Scientist: The target is a nitroreductase domain-containing protein from Kibdelosporangium phytohabitans, and the binder is a 76-residue minibinder.

Target sequence: MFAGQPVSMDQLATVLFYTFGPQGFIDGGMFGVQQGRVSPSAGGRHEVECYVAAHDVHGVPPGLYHYSPRQHALEALPGDVSRDTIAEVAYHRKPSYEGAFTIFTTAVARRLSWKYRHPRAYRLWMFDAGHYGQTYALTCTALGSSAFQTIAFTDSVVEQLLGVDPDEEFAVYLLSGGVRPGTADFCRSIPAHHRPV

Starting binder: HRIIKLDPELFKGFKSLELTSKMYLGADDDDDDAITVRSRMEAVKNEDGEDVVRITTIATLGDESMRMVSEFKIPN

Predicted structure:
């Protein structure tokens, strides 16, 4: 799925910006959540946090980082997120660890309280998951990069690697990316991954 | 402690892109239990005349659908 080549820091920055960066929501559709513009927040998506395992990114030393949408920056963390470590948590699925980077997305439980109390909260969760995955895939496609996404991983091990309190913050999504092989399929029509959680 | 500043590439030469995906909710790949997600990414001007990348997503589960629109201001 990936060519095993480094990606540029600018490619990673673009993926992070258009997936997790500051954004406004204009229309919430059926649930009627938003009918006007919401100004971009300094923290990007209020309810989620983004962690990057850099494997082979030019200008970014290998390691674990937190993405700060407000600063548009990577903040180094002490965790060990080698390719072997990611392979273990993601059931040895090669796309999870073969790329130039792996992204873990978490949800912060306190910031999601309104979604938990809504009568159709499960639909809001599913819509959010679909939107993140599609935005990631669209951005990678625009860059000519390959994209992989999954919910198939061991949540508690990921949360331990990230150093987060699972009562307050829990793992939702694993994304990975890297240079597209010349003849390999890319995500223009790739279905979202279908692992039960 | 250690911070690496980033600088995103602009999509100014980008016109539009569409993607359709399915997300399966159950243990099998049953289309009746799948969310179909169709998304469009466009470089357009918003109502204030600002250059933005607009992402429109329609997620469908059975006979119900949700529409979500996000906009990202293109950095200078």
């Amino acid at each position: 799925m990936f060519a095993g080549q480094p990606v540029s820091m600018d490619q990673l920055a673009t993926v992070l910006f258009y997936t997790f960066g500051p954004q406004g929501f204009i229309d919430g559709g059926m649930f009627g959540v938003q009918q006007g513009r919401v100004s971009p927040s300094a923290g990007g998506r209020h309810e989620v946090e983004c962690y990057v395992a850099a494997h082979d990114v030019h200008g970014v030393p290998p390691g674990l980082y937190h993405y700060s949408p407000r600063q548009h920056a990577l903040e180094a963390l002490p965790g060990d997120v080698s390719r072997d470590t990611i392979a273990e948590v993601a059931y040895h699925r090669k796309p999870s660890y073969e790329g130039a980077f792996t992204i873990f997305t978490t949800a912060v439980a306190r910031r999601l309280s309104w979604k938990y109390r809504h009568p159709r909260a499960y639909r809001l969760w599913m819509f959010d998951a679909g939107h993140y995955g599609q935005t990631y895939a669209l951005t990678c496609t625009a860059l000519g990069s390959s994209a992989f996404q999954t919910i198939a991983f061991t949540d508690s091990v990921v949360e331990q690697l990230l150093g987060v309190d699972p009562d307050e913050e829990f793992a939702v999504y694993l994304l990975s990316g890297g240079v597209r092989p010349g003849t390999a399929d890319f995500c223009r029509s790739i279905p979202a991954h279908h692992r039960p959680v | 402690h250690r911070i690496i500043k980033l600088d995103p590439e602009l999509f100014k030469g980008f016109k539009s892109l569409e993607l359709t995906s399915k997300m399966y909710l159950g243990a099998d790949d049953d289309d009746d239990d799948a969310i179909t997600v169709r998304s469009r990414m466009e470089a357009v001007k918003n109502e204030d005349g600002e250059d933005v990348v607009r992402i429109t997503t329609i997620a469908t589960l059975g006979d119900e659908s949700m529409r979500m629109v996000s906009e990202f201001k293109i950095p200078n």

Where does the binder sit?

Colleague: Its strands lie across a helical stretch of the target running from Met126 to Leu143. Its first strand pairs with the target backbone at Leu74 and Ala76, and its fifth at Gly24 and Ile26. All structures and binding effects here are computed and would need confirming by experiment.

Scientist: What happens with D7P, E18D, D48M and F72Y in the binder?

Colleague: Predicted affinity is about the same, so none is kept. Binder Pro7, in a loop, gains packing on target Met9, Asp10 and Ala13. Binder Tyr72, on the fifth strand, retains the phenylalanine's contacts with target Tyr18 and Gln23 but loses Phe17, Gly21 and Pro22. Gains and losses may cancel. The other two new residues make no lasting target contact.

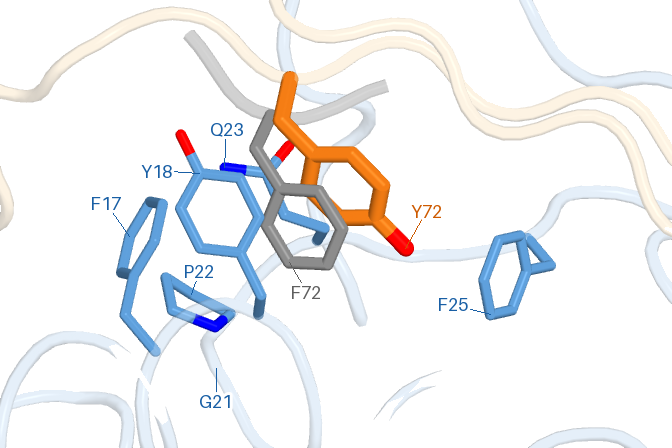
F72Y near target Phe17, Tyr18 and Gln23, with the old side chain gray, the new one orange and target residues blue. Only one of the repeated predictions is pictured each time, with dashes for its possible hydrogen bonds; the text goes by what most predictions agree on, which may be fewer bonds.

Scientist: And I4A, L25I, R67E and V69P?

Colleague: That variant is a poorer predicted binder, with no reliable placement on the target, and it is dropped. Binder Val69 originally forms a backbone hydrogen bond with target Ile26. Proline lacks an amide hydrogen and could disrupt that strand pairing, though this trial cannot single it out.

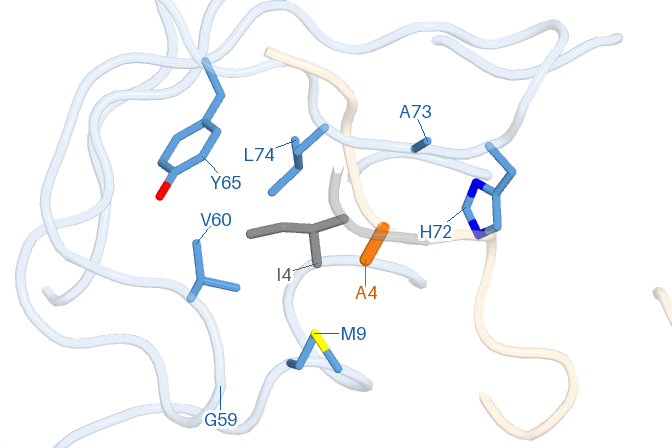
I4A laid onto the earlier pose, near target Val60, Tyr65 and Leu74.

Scientist: What about L17V alone?

Colleague: Predicted binding hardly changes, and leucine stays. On the binder's second strand, valine reaches the same target residues, Leu138, Thr141 and Ala142. A smaller hydrophobic side chain seems sufficient, although some contacts elsewhere disappear.

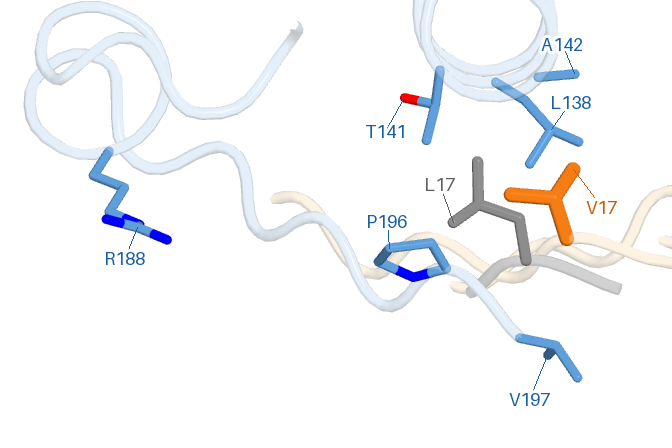
L17V beside target Leu138, Thr141 and Ala142.

Scientist: How does S70T fare on the fifth strand?

Colleague: It leaves predicted affinity about level and is set aside. Binder Ser70 hydrogen-bonds to target Gln23 and His131 and touches Phe25. Threonine keeps a hydroxyl and the His131 bond, trading the other contacts for packing against that histidine.

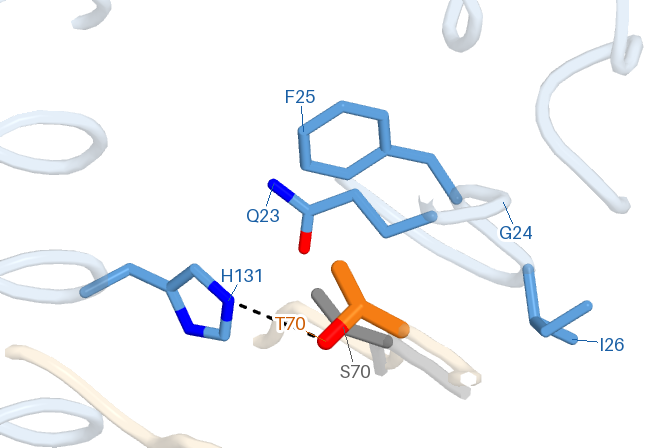
S70T near target Gln23, Phe25 and His131.

Scientist: And F72R, further along that strand?

Colleague: It gives a comparable predicted binder, so the starting design stands. Like phenylalanine, arginine lies against target Phe17, Tyr18 and Gln23, and it adds hydrogen bonds to the backbone of the first two. Binder Glu71 loses its backbone bond to target Gly24, which may offset the gain.

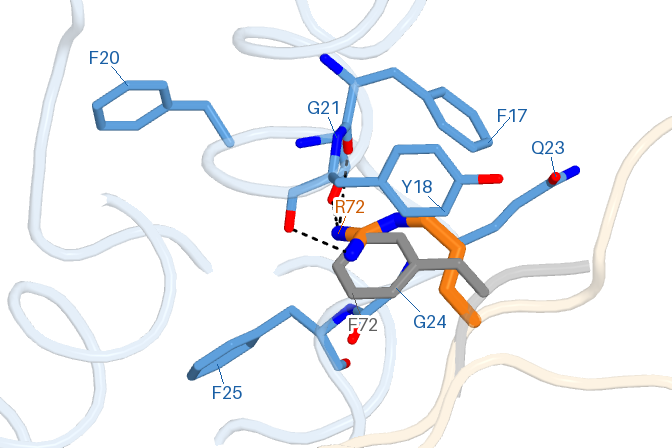
F72R beside target Phe17, Tyr18 and Gln23.

Scientist: Suppose V37M, A59L, M68F and S70T come together?

Colleague: Predicted affinity increases greatly, making this the best design so far. Binder Ala59, on the fourth strand, touches only target Phe127, whereas leucine also reaches Gly130 and His131. Binder Met37 stays against target Gly130 and Gln134, binder Phe68 rests on target His131, and binder Thr70 on target Gln23. Larger hydrophobic side chains plausibly fill the space over the helix better, but no single substitution can take the credit.

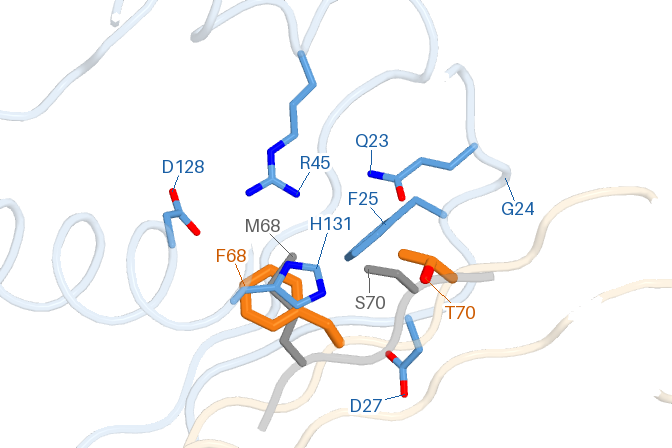
M68F and S70T near target Gln23, Phe25 and His131.

Scientist: From there, what do R54D, T57Y, L61T and E71L do?

Colleague: They are predicted to weaken binding sharply and are discarded. Beforehand, binder Thr57 sits against target His131, and binder Leu61 against target Phe127. Tyrosine might crowd the first spot, and threonine offers less hydrophobic surface at the second. The variant has no dependable pose, so both ideas are tentative.

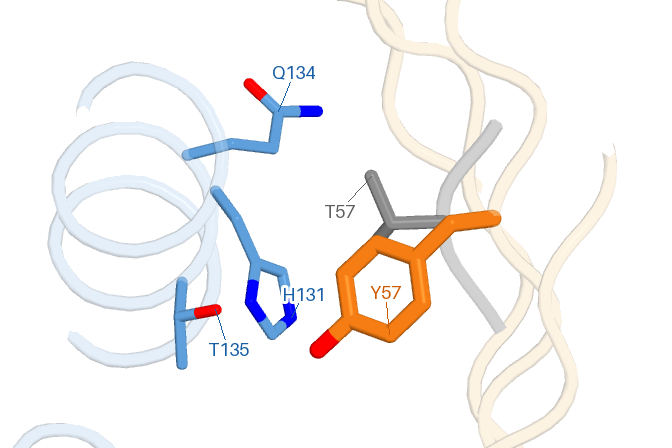
T57Y laid onto the earlier pose, near target His131, Gln134 and Thr135.

Scientist: What about A34I on the third strand?

Colleague: Predicted affinity is essentially unchanged, and alanine remains. Neither side chain consistently meets the target, so the added bulk probably has nothing there to engage.

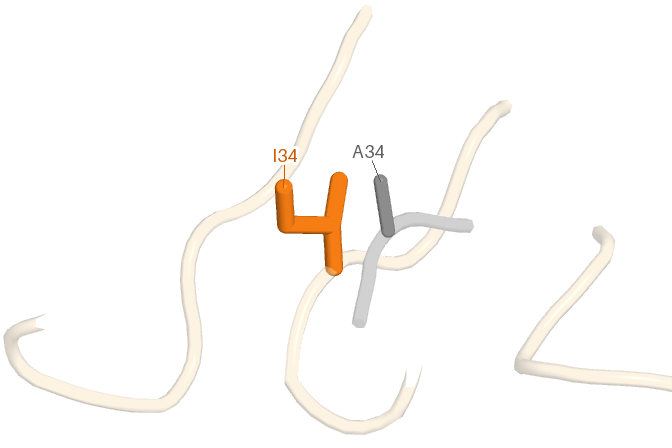
A34I, with no target residue close enough to be drawn.

Scientist: How do L6A, L19M, L59F and R67K compare?

Colleague: They make a much poorer predicted binder and are not kept. Binder Leu6 nestles among target Met9, Ala13, Tyr67 and Leu74, and alanine loses that packing. Binder Lys67 lacks the arginine's salt bridge to target Asp27. The pose shifts, and the first strand loses its pairing with target Leu74 and Ala76. Binder Met19 and Phe59 keep their predecessors' contacts, though that does not prove them harmless.

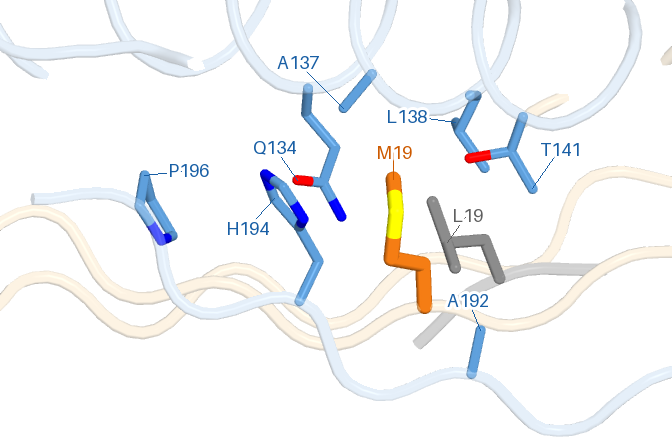
L19M beside target Gln134, Ala137 and Leu138.

Scientist: And L59I by itself?

Colleague: Predicted affinity decreases greatly, so leucine stays. Both isomers touch target Phe127, Gly130 and His131, so those contacts don't explain the drop. Isoleucine branches closer to the backbone and may disturb its neighbours: binder Met23 loses target Gly130, and binder Ile35 loses target Phe127.

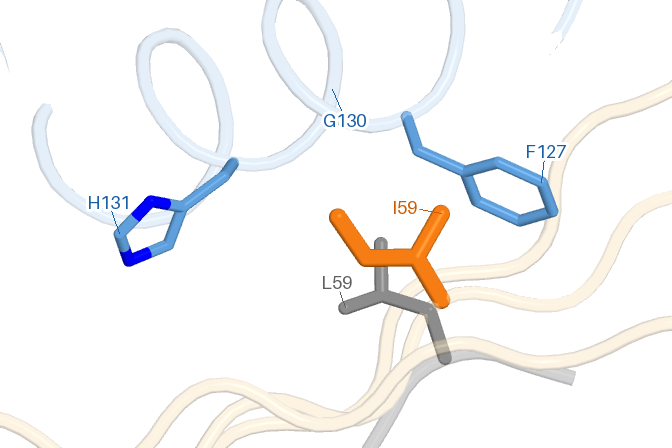
L59I against target Phe127, Gly130 and His131.

Scientist: What comes of R2H with M23L?

Colleague: The pair is predicted to weaken binding and is left behind. Binder His2 preserves the backbone bond to target Ala76. On the second strand, binder Met23 rests on target Gly130, which leucine only grazes. Methionine's longer reach may matter, although the trial doesn't isolate it.

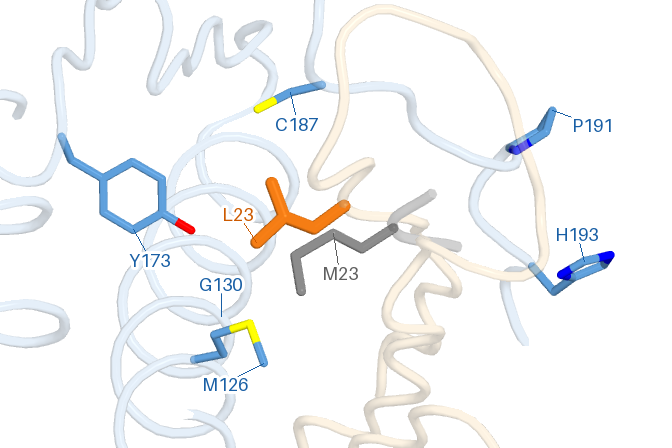
M23L near target Met126, Gly130 and Tyr173.

Scientist: And S39G with T57V?

Colleague: That is a better predicted binder and becomes the best design so far. Binder Val57 keeps the threonine's contact with target His131 and adds Gln134. Binder Gly39, on the third strand, gives up the serine's hydrogen bond to target Gln134. Removing two hydroxyls may let this mostly hydrophobic face settle against the helix, but their separate effects are unknown.

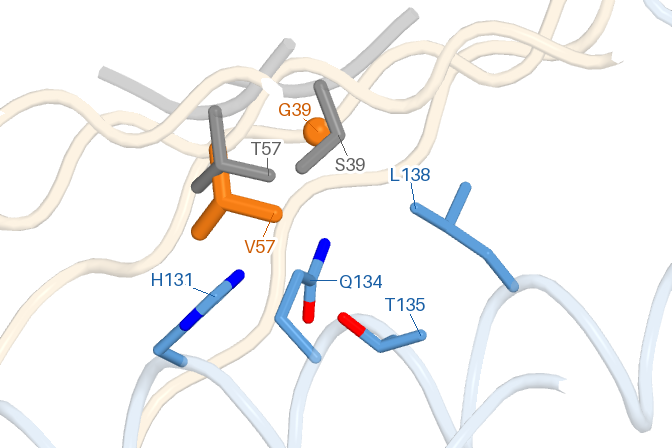
T57V and S39G near target His131, Gln134 and Leu138.

Scientist: What about I4L with G39Q?

Colleague: Predicted affinity decreases steeply, and neither is kept. Binder Gly39 only brushes target Gln134 and Leu138, yet there may be too little room for glutamine. Leucine could also alter the fit that binder Ile4 has with target Val60 and Tyr65. Without a trustworthy pose, the cause stays open.

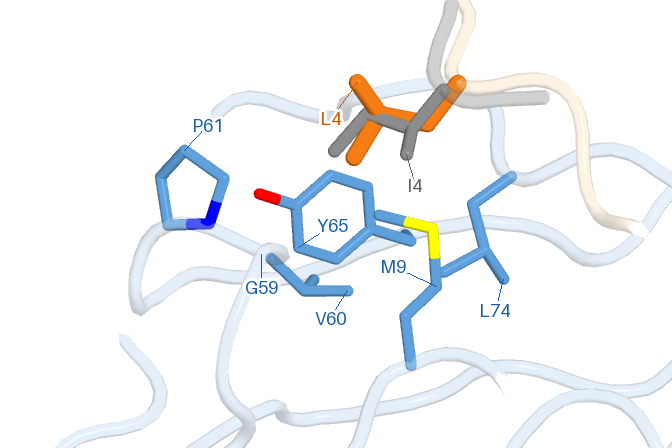
I4L laid onto the earlier pose, near target Val60, Tyr65 and Leu74.

Scientist: How does I4D do alone?

Colleague: Predicted affinity stays about the same, and isoleucine is retained. Aspartate gives up the hydrophobic contacts and lies near the like-charged target Asp10. The pose shifts, however, with binder His1 and Ile3 bonding to the backbone of target Leu74 and His72. This alternative pairing may compensate.

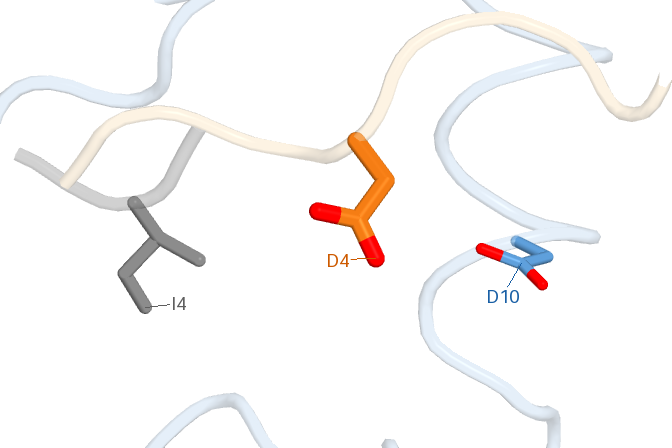
I4D near target Asp10, with the old binder laid onto the new pose.

Scientist: What does F72H do?

Colleague: It is predicted to strengthen binding and joins the best design so far. Histidine loses the contact with target Phe17, keeps Tyr18 and Gln23, and hydrogen-bonds to the backbone of Tyr18 and Pro22. Tyrosine and arginine bring no gain in their trials, so the fit of a compact polar ring may matter more than polarity alone, though those trials build on the starting design.

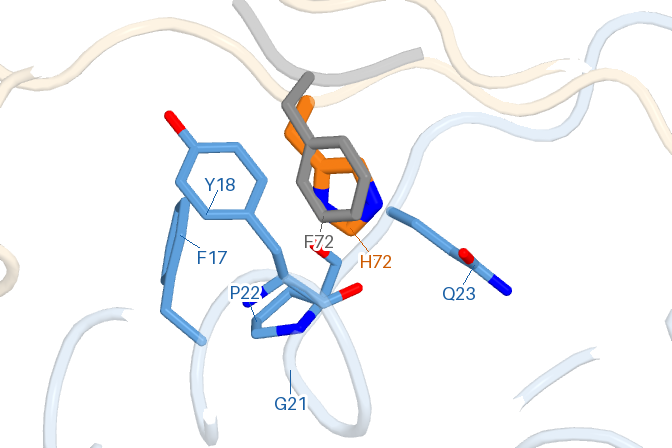
F72H beside target Tyr18, Pro22 and Gln23.

Scientist: And P8I with F14G, in the loop after the first strand?

Colleague: The result is a poorer predicted binder, so both are dropped. Binder Pro8 touches target Thr14, Phe17 and His72, and binder Phe14 touches target Ala142. Neither replacement holds a contact, and binder Glu9 and Phe11 lose target Thr14. Removing proline and adding glycine may leave the loop too flexible.

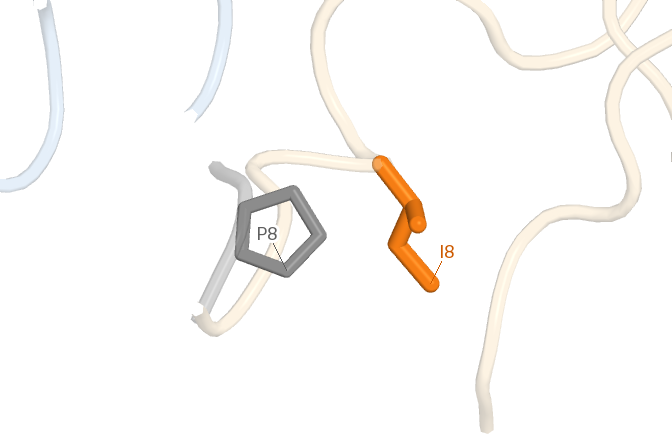
P8I with the old binder laid onto the new pose and no target residue close enough to be drawn.

Scientist: Which design is best overall?

Colleague: The one carrying V37M, S39G, T57V, A59L, M68F, S70T and F72H. It is a far better predicted binder than the start, with a confidently modelled interface.

Final binder: HRIIKLDPELFKGFKSLELTSKMYLGADDDDDDAITMRGRMEAVKNEDGEDVVRITVILTLGDESMRFVTEHKIPN

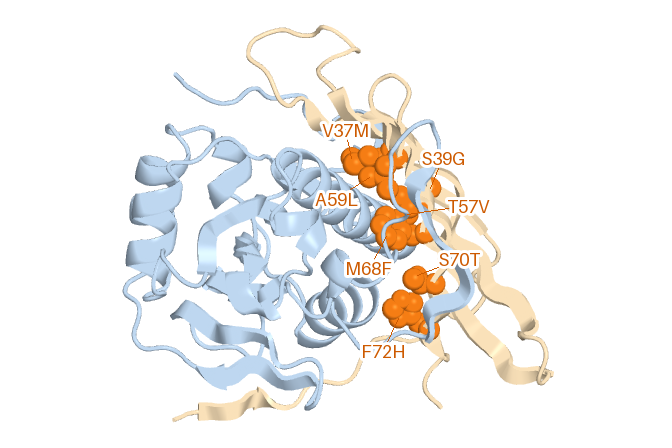
The final complex, with the target pale blue, the binder pale orange and side chains that differ from the start as orange spheres.

Scientist: So what does this target want from a binder?

Colleague: The predictions favor a closely fitted hydrophobic face over target Phe127 to Leu138, with binder Met37, Val57, Leu59 and Phe68, and a small residue at 39. Shape matters at 59, where even isoleucine is costly, while 17 tolerates valine. At binder position 72, they favor histidine bonding to the target backbone.

They also favor keeping the strand pairing at both edges, the salt bridge from binder Arg67, and the loop contacts of binder Leu6, Pro8 and Phe14. Bulky residues at 39 or 57, proline at 69 and trimmed loop side chains look best avoided, though that evidence comes only from combined substitutions.